The target is a kinesin light chain from the rotifer Rotaria, possibly a single domain of the protein. Its binding site is a largely helical surface where aromatic side chains lie among asparagines and acidic residues. The binder is a 119-residue nanobody.

Target sequence: MDDYSKALEFYEKTHKIYEKALPPNHPDLAIPYNNIAAVHYKMNNYSKALEFYEKSHQIFEKALPTNHPDLATSYNNIASVYNDMGDYSKALEFYEKDLEITKNVLPPNHPDLAISYNNIGLLYDDMGDYSKALKFHETALAIRKESLPPEHPAIKRSIDNIASVKQKM

Starting nanobody: QVQLAETGGGLVQPGGARTLSCAASESISRFSVLGWYRQAPGKPRELVAEILFGGITNYGDSLKGRFTISRDNAANTVNLQMNNLAPEDTALYYCNAQWWRLKDFADYWGQGTQVTVSS

Computed backbone of the complex, before any changes:
Amino acid sequence: MDDYSKALEFYEKTHKIYEKALPPNHPDLAIPYNNIAAVHYKMNNYSKALEFYEKSHQIFEKALPTNHPDLATSYNNIASVYNDMGDYSKALEFYEKDLEITKNVLPPNHPDLAISYNNIGLLYDDMGDYSKALKFHETALAIRKESLPPEHPAIKRSIDNIASVKQKM
Amino acid sequence: QVQLAETGGGLVQPGGARTLSCAASESISRFSVLGWYRQAPGKPRELVAEILFGGITNYGDSLKGRFTISRDNAANTVNLQMNNLAPEDTALYYCNAQWWRLKDFADYWGQGTQVTVSS
């Protein structure tokens, strides 16, 4: 708890430094907001996390092309907060925006593409749609197997997710 | 694919110093956390130091003051300066980077570089 308060103080200082050092609309101005949001998310302060992820997202939208991978990451993070708040319809909307970018812009074995599929799988699992959850988790595993050694933690995570979903079916 | 490559390990005398460097295949400005971990034989992996975006640092217990983490944006590296090394600092040192994504595992690890402090 006290470490999070110190982190927030230092991230606010970092934001001020970046404002002085970077031109207006530079996409790195979004980074302090993203860090502040991540701390609030870890504290289960989802309303605050969403506020700061949206501030970060607005900067990225102004500064970056519509198909930029940093926008995909921003969509993923907004969706993840909505998922943990239980707003599954909003979570799916933003995860689909994330996947649209990662699927079309990134190489087919890119780790962010696998994360996009995995997180939609987690969302469908939370919604109780285990058939769709399994399909998305199997896709994430297939991507990870193409580029990662068999003992990689990401592969183990995908295998565990598949096993967990299958047990609920 | 994010690749991390550690350099700077090797044999060092007690009381000596060493700088480890980690090069990333992506711009280091795109990671939310960059860090160094170590694992001695038979022990769990432990945090040595981490640096968050904007230079905020966190250190493992009892390592603050001897170890300093920094980022070098020009070289695209994250560095660990280690001073006053002792035999208990002997370990395999790993670079770690956390990507900006939530929910799923977005941690990336290097292969590690061995630091051995003679007894």

Residues are numbered sequentially along each chain, not by an antibody scheme, and all mutations are in the nanobody. No experiment stands behind the structures or binding outcomes described here; all are predictions.

The first mutant has glycine in place of Asp104, a CDR3 residue that rests against target Ile115, hydrogen-bonds to Asn118 and Asn119, and forms a salt bridge with Arg144. The mutation is expected to weaken the complex, and the starting design remains the parent. The mutant cannot be placed reliably on the target. Removing the side chain plausibly costs polar contacts and loosens the loop.

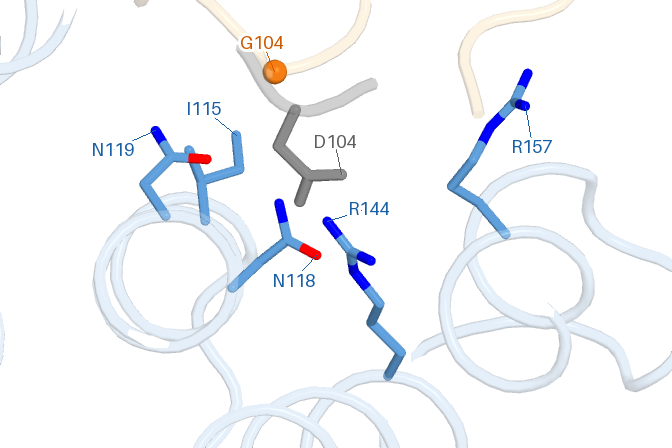
Glycine in place of Asp104 near target Ile115, Asn118 and Arg144, with the old side chain gray, the new residue orange and target residues blue. The close-ups each come from a single predicted structure, whose polar contacts are dashed; only those that persist from model to model count as bonds in the text.

The next mutant has glutamate in place of Ser29 (CDR1), phenylalanine in place of Gly54 (CDR2) and isoleucine in place of Leu102 (CDR3). Ser29 has no stable partner, Gly54 grazes target Tyr18, and Leu102 sits among target Tyr41, Tyr53, Asn77 and Ser80. Benchmarked against the parent, this mutant ranks higher for predicted binding and replaces it. Glu29 makes no lasting contact, Phe54 lies against Tyr18, and Ile102 keeps the leucine's neighbors while adding a backbone hydrogen bond to target Asn76. Better nonpolar packing may contribute, but no single mutation can be credited.

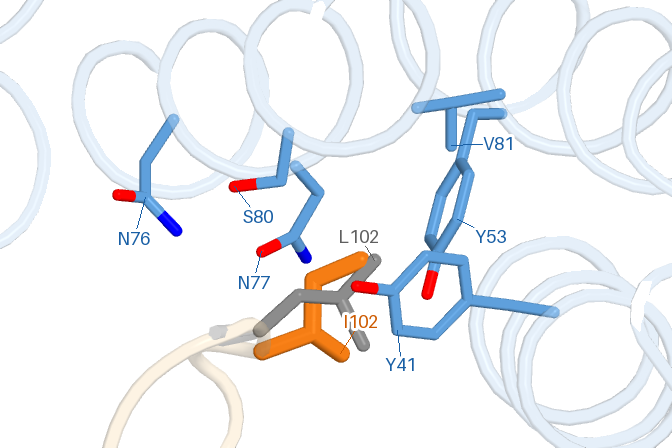
Isoleucine in place of Leu102, with target Tyr41, Tyr53, Asn76, Asn77 and Ser80.

Threonine in place of Asp104 is combined with leucine in place of Asp107, also in CDR3. Asp104 here touches target Ile115 and Asn118 and pairs with Arg144 and Arg157, while Asp107 has no consistent contact. The predicted effect is strongly unfavorable for binding, and the parent stays. With no dependable structure, the contributions of the two mutations are unclear.

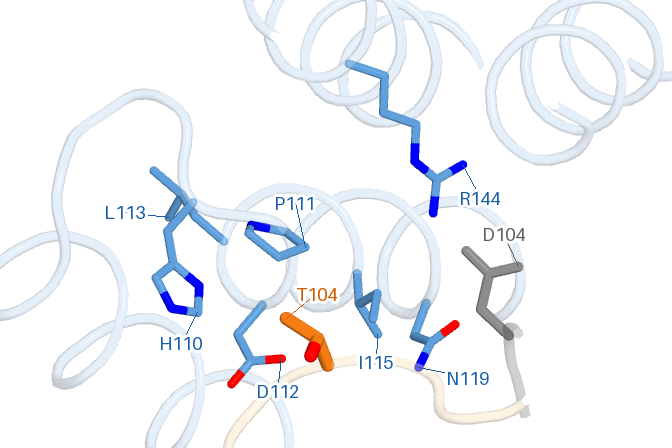
Threonine in place of Asp104, overlaid on the parent's pose near target Ile115, Asn119 and Arg144.

Asparagine in place of Ser32 alters a CDR1 residue that brushes target Asn35. After this mutation, the nanobody is predicted to hold the target more tightly than the parent does, and Asn32 is carried forward. The asparagine only skims target Ala38, but the pose shifts. Nanobody Phe53 now meets target Ala38, Val39 and Lys42, while nanobody Gln1, Leu52 and Phe54 leave target Pro111, Tyr11 and Tyr18, respectively. The benefit is probably indirect, arising from better seating of the Phe53 ring.

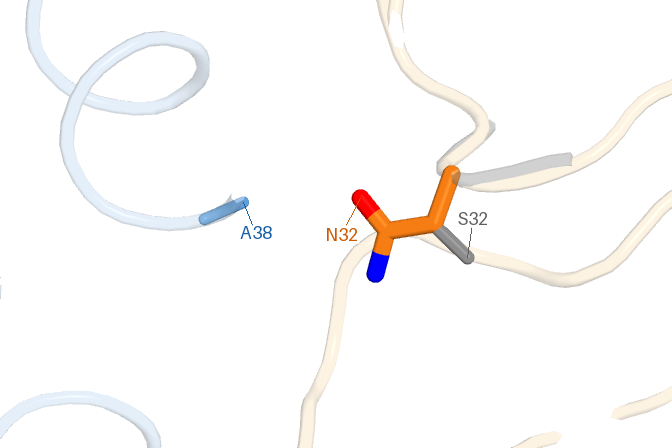
Asparagine in place of Ser32 beside target Ala38, with the old nanobody overlaid on the new pose.

Isoleucine in place of Leu52 (CDR2) accompanies serine in place of Asp104. Leu52 now lacks a stable partner, whereas Asp104 engages target Ile115, Asn118, Asn119, Arg144 and Arg157. The pair is expected to strengthen the complex, and both mutations are kept. Ile52 also lacks a partner. Ser104 gives up the salt bridges but still touches Ile115 and hydrogen-bonds to both asparagines. A small hydroxyl side chain thus seems sufficient here, although the contacts do not explain the gain.

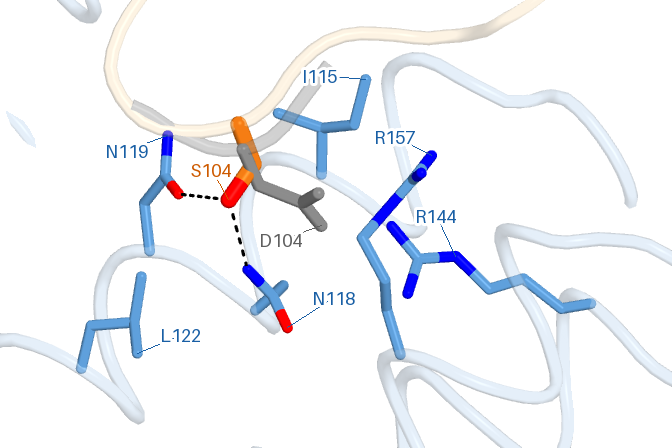
Serine in place of Asp104, with target Ile115, Asn118, Asn119, Arg144 and Arg157.

Another mutant has leucine in place of Phe54 and glycine in place of both Arg101 and Ser104. Phe54 contacts target Phe10 and Tyr11, and Ser104 has the contacts just described. Arg101, in CDR3, forms salt bridges with target Asp98 and Asp112 and hydrogen bonds with Thr73 and Ser116. Against the parent, the mutant ranks far lower for computed binding and is dropped. No reliable pose emerges. The glycines likely strip away polar contacts and make CDR3 more flexible, and the leucine may add to the loss.

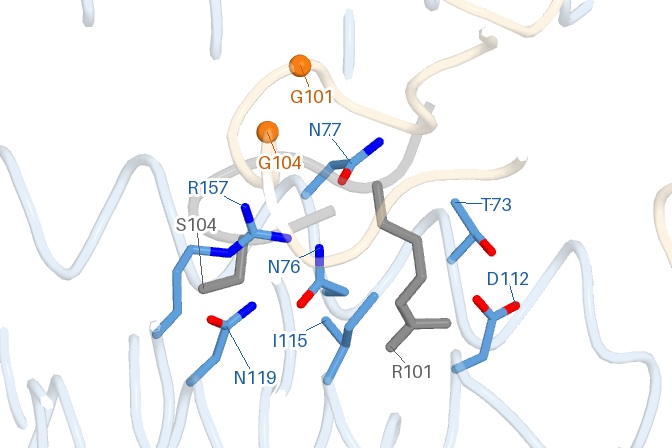
Glycines in place of Arg101 and Ser104, overlaid on the parent's pose near target Thr73, Asp112, Ile115 and Asn119.

In CDR1, lysine in place of Arg30 is paired with isoleucine in place of Val33. Arg30 lies against target Ile31 and pairs with Asp70; Val33 makes no persistent contact. The predicted effect is neutral for binding, so the parent is retained. Lys30 keeps the salt bridge but not the Ile31 contact, and Ile33 remains unengaged. Although some CDR3 polar contacts lapse, either positive side chain appears able to serve Asp70.

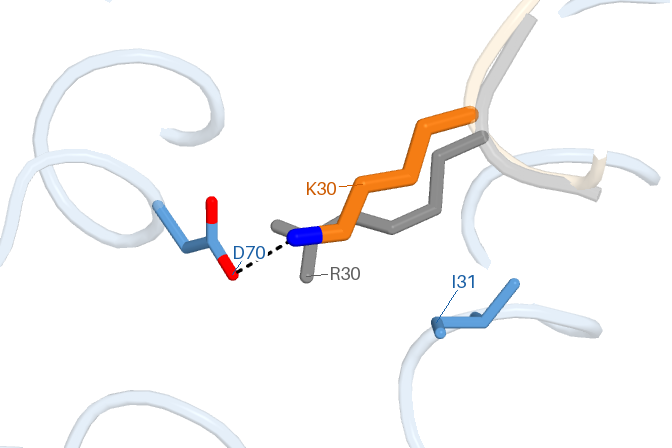
Lysine in place of Arg30, with target Ile31 and Asp70.

A CDR3 mutant has lysine in place of Arg101, tryptophan in place of Ser104 and glycine in place of Asp107. In the parent, Arg101 pairs with target Asp98 and Asp112, Ser104 bonds to target Asn118 and Asn119, and Asp107 now pairs with target Arg157. After these mutations, the modelled grip is far looser than the parent's, and none is kept. The binding geometry is uncertain. Lysine may not reproduce arginine's hydrogen bonding, and tryptophan may crowd a site occupied by a small residue.

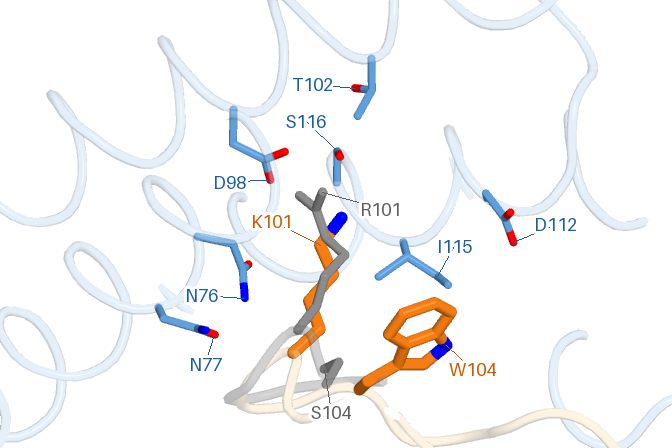
Lysine in place of Arg101 and tryptophan in place of Ser104, with target Asn76, Asp98, Asp112 and Ile115.

Tyrosine is next put in place of both Ile102, which nestles against target Tyr41, Tyr53, Asn77 and Ser80, and Asp107, the partner of target Arg157. These mutations are expected to weaken the complex greatly, leaving the parent in place. No trustworthy arrangement is found. A tyrosine ring may be too large for a pocket that accepts leucine and isoleucine, though its effect is not isolated.

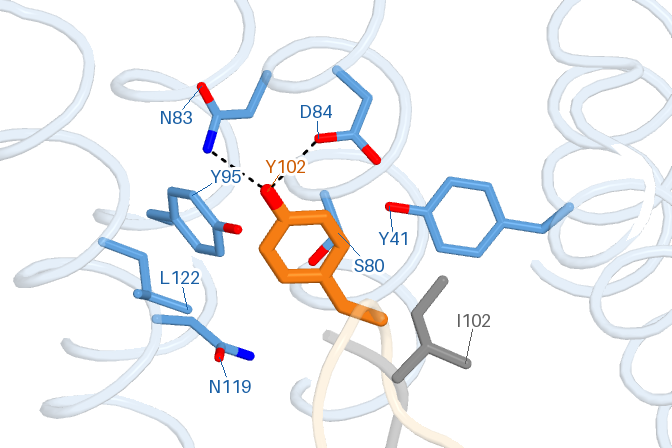
Tyrosine in place of Ile102, with target Tyr41, Ser80, Asn83 and Asp84.

Aspartate returns in place of Ser104, together with phenylalanine in place of CDR3 Tyr108. The serine contacts target Ile115, Asn118 and Asn119, and the tyrosine leans on target Pro111. Compared with the parent, the mutant ranks about equally for predicted binding and is not adopted. Asp104 regains its salt bridges to target Arg144 and Arg157, and Phe108 still meets Pro111. The added charge pairs bring no evident advantage, perhaps because the cost of shedding water offsets them.

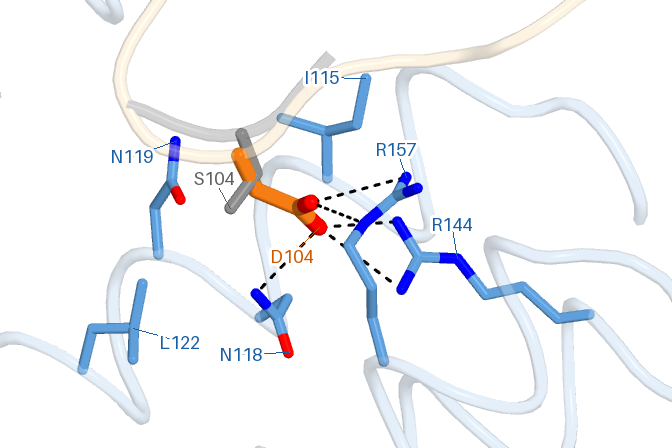
Aspartate in place of Ser104, with target Asn118, Asn119, Arg144 and Arg157.

Tryptophan in place of Asn32, valine in place of Phe54 and serine in place of Arg101 alter all three CDRs. Asn32 lightly touches target Ala38, Phe54 meets target Phe10 and Tyr11, and Arg101 bridges target Asp98 and Asp112. The computed effect is strongly unfavorable for binding, and the parent stands. The mutant has no well-defined pose. Losing the arginine's charge and the aromatic ring could each matter, as could the tryptophan's bulk.

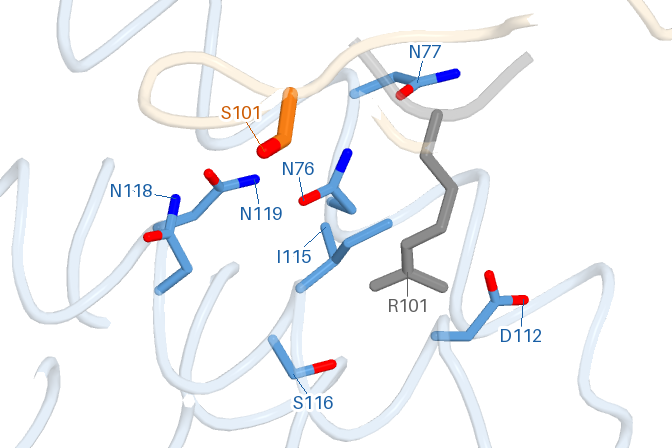
Serine in place of Arg101, overlaid on the parent's pose near target Asn76, Asp112, Ile115 and Ser116.

A further mutant has leucine in place of Glu29, asparagine in place of CDR3 Lys103 and glutamate in place of Asp107. The Glu29 backbone now bonds to target Asn35, and Asp107 pairs with target Arg157. Lys103 lies along target Asn119 and Leu122 and forms a salt bridge with Asp84. With these mutations, the nanobody is predicted to hold on far more loosely than the parent, which is retained. Its contacts cannot be assigned with confidence. One plausible cause is that the short, neutral asparagine cannot replace the lysine's salt bridge.

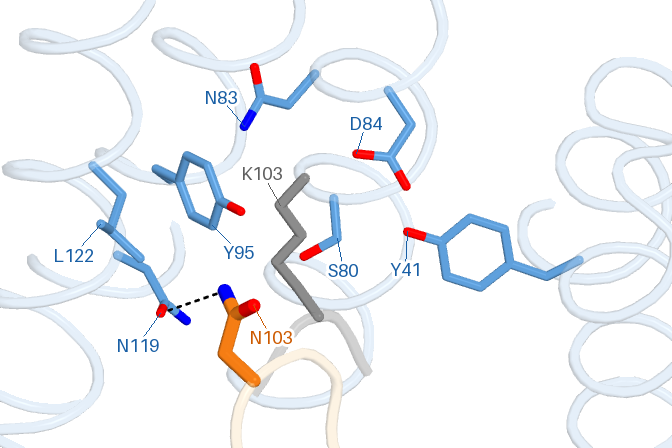
Asparagine in place of Lys103, with target Ser80, Asp84, Asn119 and Leu122.

Threonine in place of Phe53 (CDR2) comes with tyrosine in place of Asp107. Phe53 is surrounded by target Tyr4, Tyr11, Ala38, Val39 and Lys42, while Asp107 pairs with target Arg157. The mutations are expected to weaken the complex severely and are discarded. Thr53 reaches only Tyr11, Tyr107 grazes target His152, and nanobody Ile56 loses target Asp3 and Tyr4. Threonine probably leaves a nonpolar patch underfilled, although Tyr107 may share responsibility.

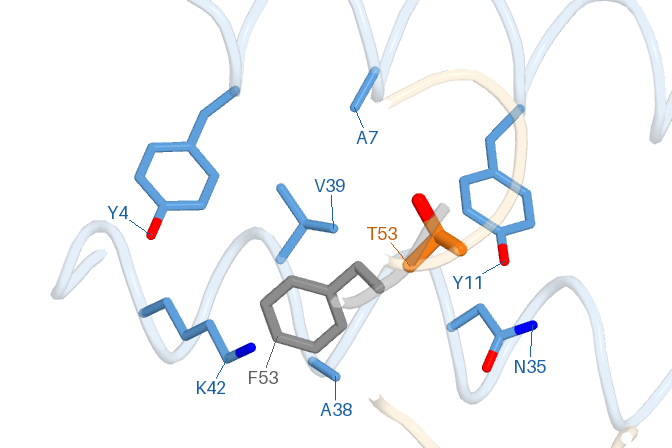
Threonine in place of Phe53, with target Tyr4, Tyr11, Ala38, Val39 and Lys42.

Leucine in place of Phe54 is then tested alone. The phenylalanine rests on target Phe10, and its backbone hydrogen-bonds to Tyr11. Benchmarked against the parent, the mutant ranks far lower for predicted binding, so Phe54 stays. Leu54 touches Tyr11 but keeps neither original interaction. Elsewhere, nanobody Asn32 gains a bond to target Asn35, while nanobody Arg101 loses target Asp112 and its hydrogen bond to Thr73. Hydrophobicity alone seems insufficient; the flat ring may help position the whole nanobody.

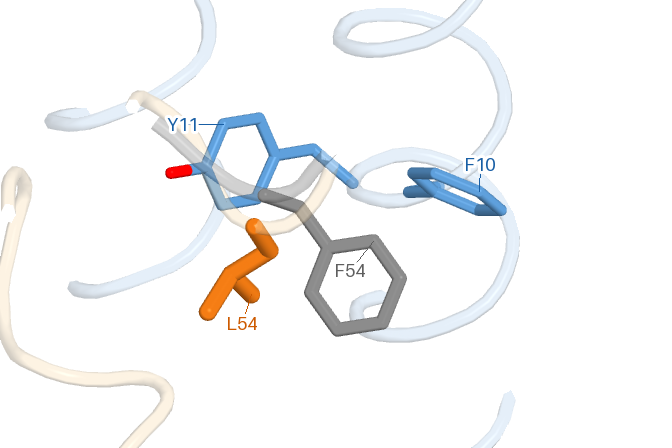
Leucine in place of Phe54, with target Phe10 and Tyr11.

Lysine in place of Arg30 recurs, now with valine in place of CDR3 Phe105. Arg30 contacts target Ile31 and Asp70, and Phe105 only brushes target Ile115 and Arg157. The predicted effect is favorable for binding, and this mutant becomes the parent. Lys30 preserves the Asp70 salt bridge, Val105 skims Ile115, and nanobody Asp107 parts from Arg157. Since Lys30 earlier appeared in a neutral mutant, trimming an underused ring may be what helps, but the contacts offer no clear explanation.

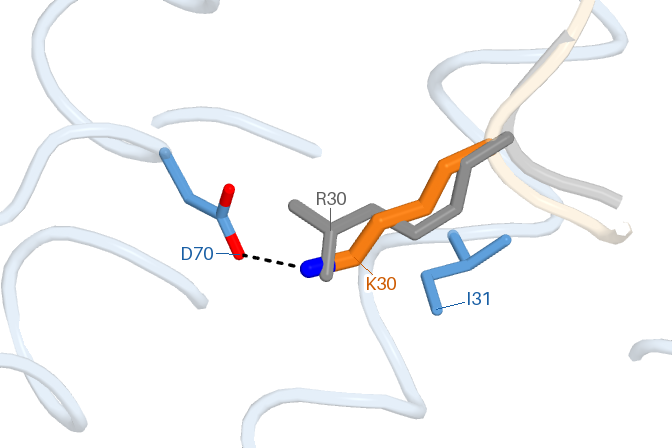
Lysine in place of Arg30, beside target Ile31 and Asp70.

Aspartate in place of Glu29 is combined with histidine in place of Arg101. Glu29 bonds through its backbone to target Asn35. Arg101 lies against target Thr73, Asn76 and Asp112, pairs with Asp98 and bonds to Ser116. After these mutations, the nanobody is expected to hold the target more loosely than the parent does, and neither is kept. Asp29 retains Asn35 and adds a hydrogen bond to target Tyr18. His101 preserves the packing but misses Asp98 and Ser116, probably because it is shorter and mostly uncharged.

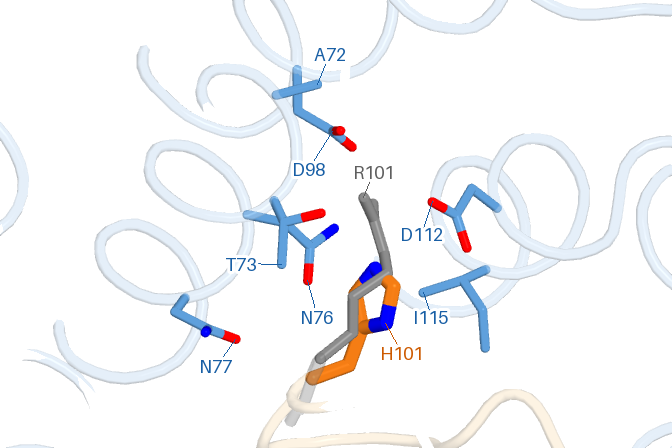
Histidine in place of Arg101, with target Thr73, Asn76, Asp98, Asp112 and Ile115.

The best design overall differs from the start by Glu29, Lys30, Asn32, Ile52, Phe54, Ile102, Ser104 and Val105. It ranks far above the starting nanobody for predicted binding, and its interface is modelled with confidence.

Final nanobody: QVQLAETGGGLVQPGGARTLSCAASESIEKFNVLGWYRQAPGKPRELVAEIIFFGITNYGDSLKGRFTISRDNAANTVNLQMNNLAPEDTALYYCNAQWWRIKSVADYWGQGTQVTVSS

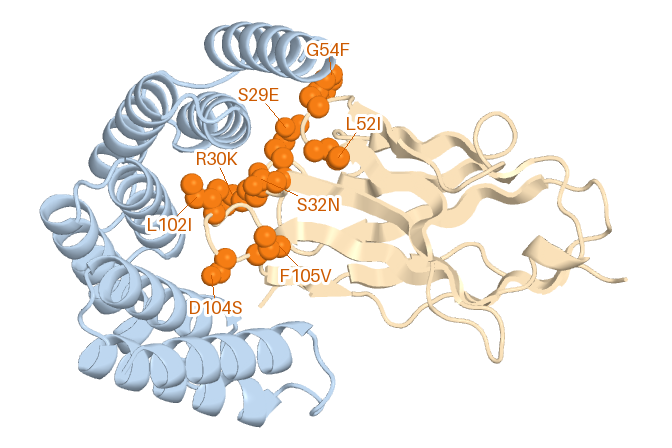
The whole final complex, with the target pale blue, the nanobody pale orange and side chains that differ from the start as orange spheres.

Against this target, the predictions favor an interface centered on CDR3. Nanobody Trp100 covers target Ile31, Asn34, Phe60 and Thr73, though no mutant tests it. Position 101 favors arginine, long enough to reach target Asp98 and Ser116. Position 102 suits a branched aliphatic residue beside target Tyr41 and Tyr53, position 103 a lysine facing target Asp84, and position 104 a serine or aspartate bonding to target Asn118 and Asn119. In CDR2, the predictions favor aromatic rings at 53 and 54, against the patch around target Phe10, Tyr11 and Ala38. In CDR1, they favor asparagine over serine at 32 and accept either lysine or arginine at 30, opposite target Asp70.

The clearest things to avoid are glycine at 104 and leucine at 54, each predicted to weaken binding on its own. Replacing Arg101 or Lys103, shrinking Phe53, and placing large rings at 102 or 104 also appear unfavorable, as do threonine at 104 and replacements of Asp107, but that evidence comes only from combined mutations.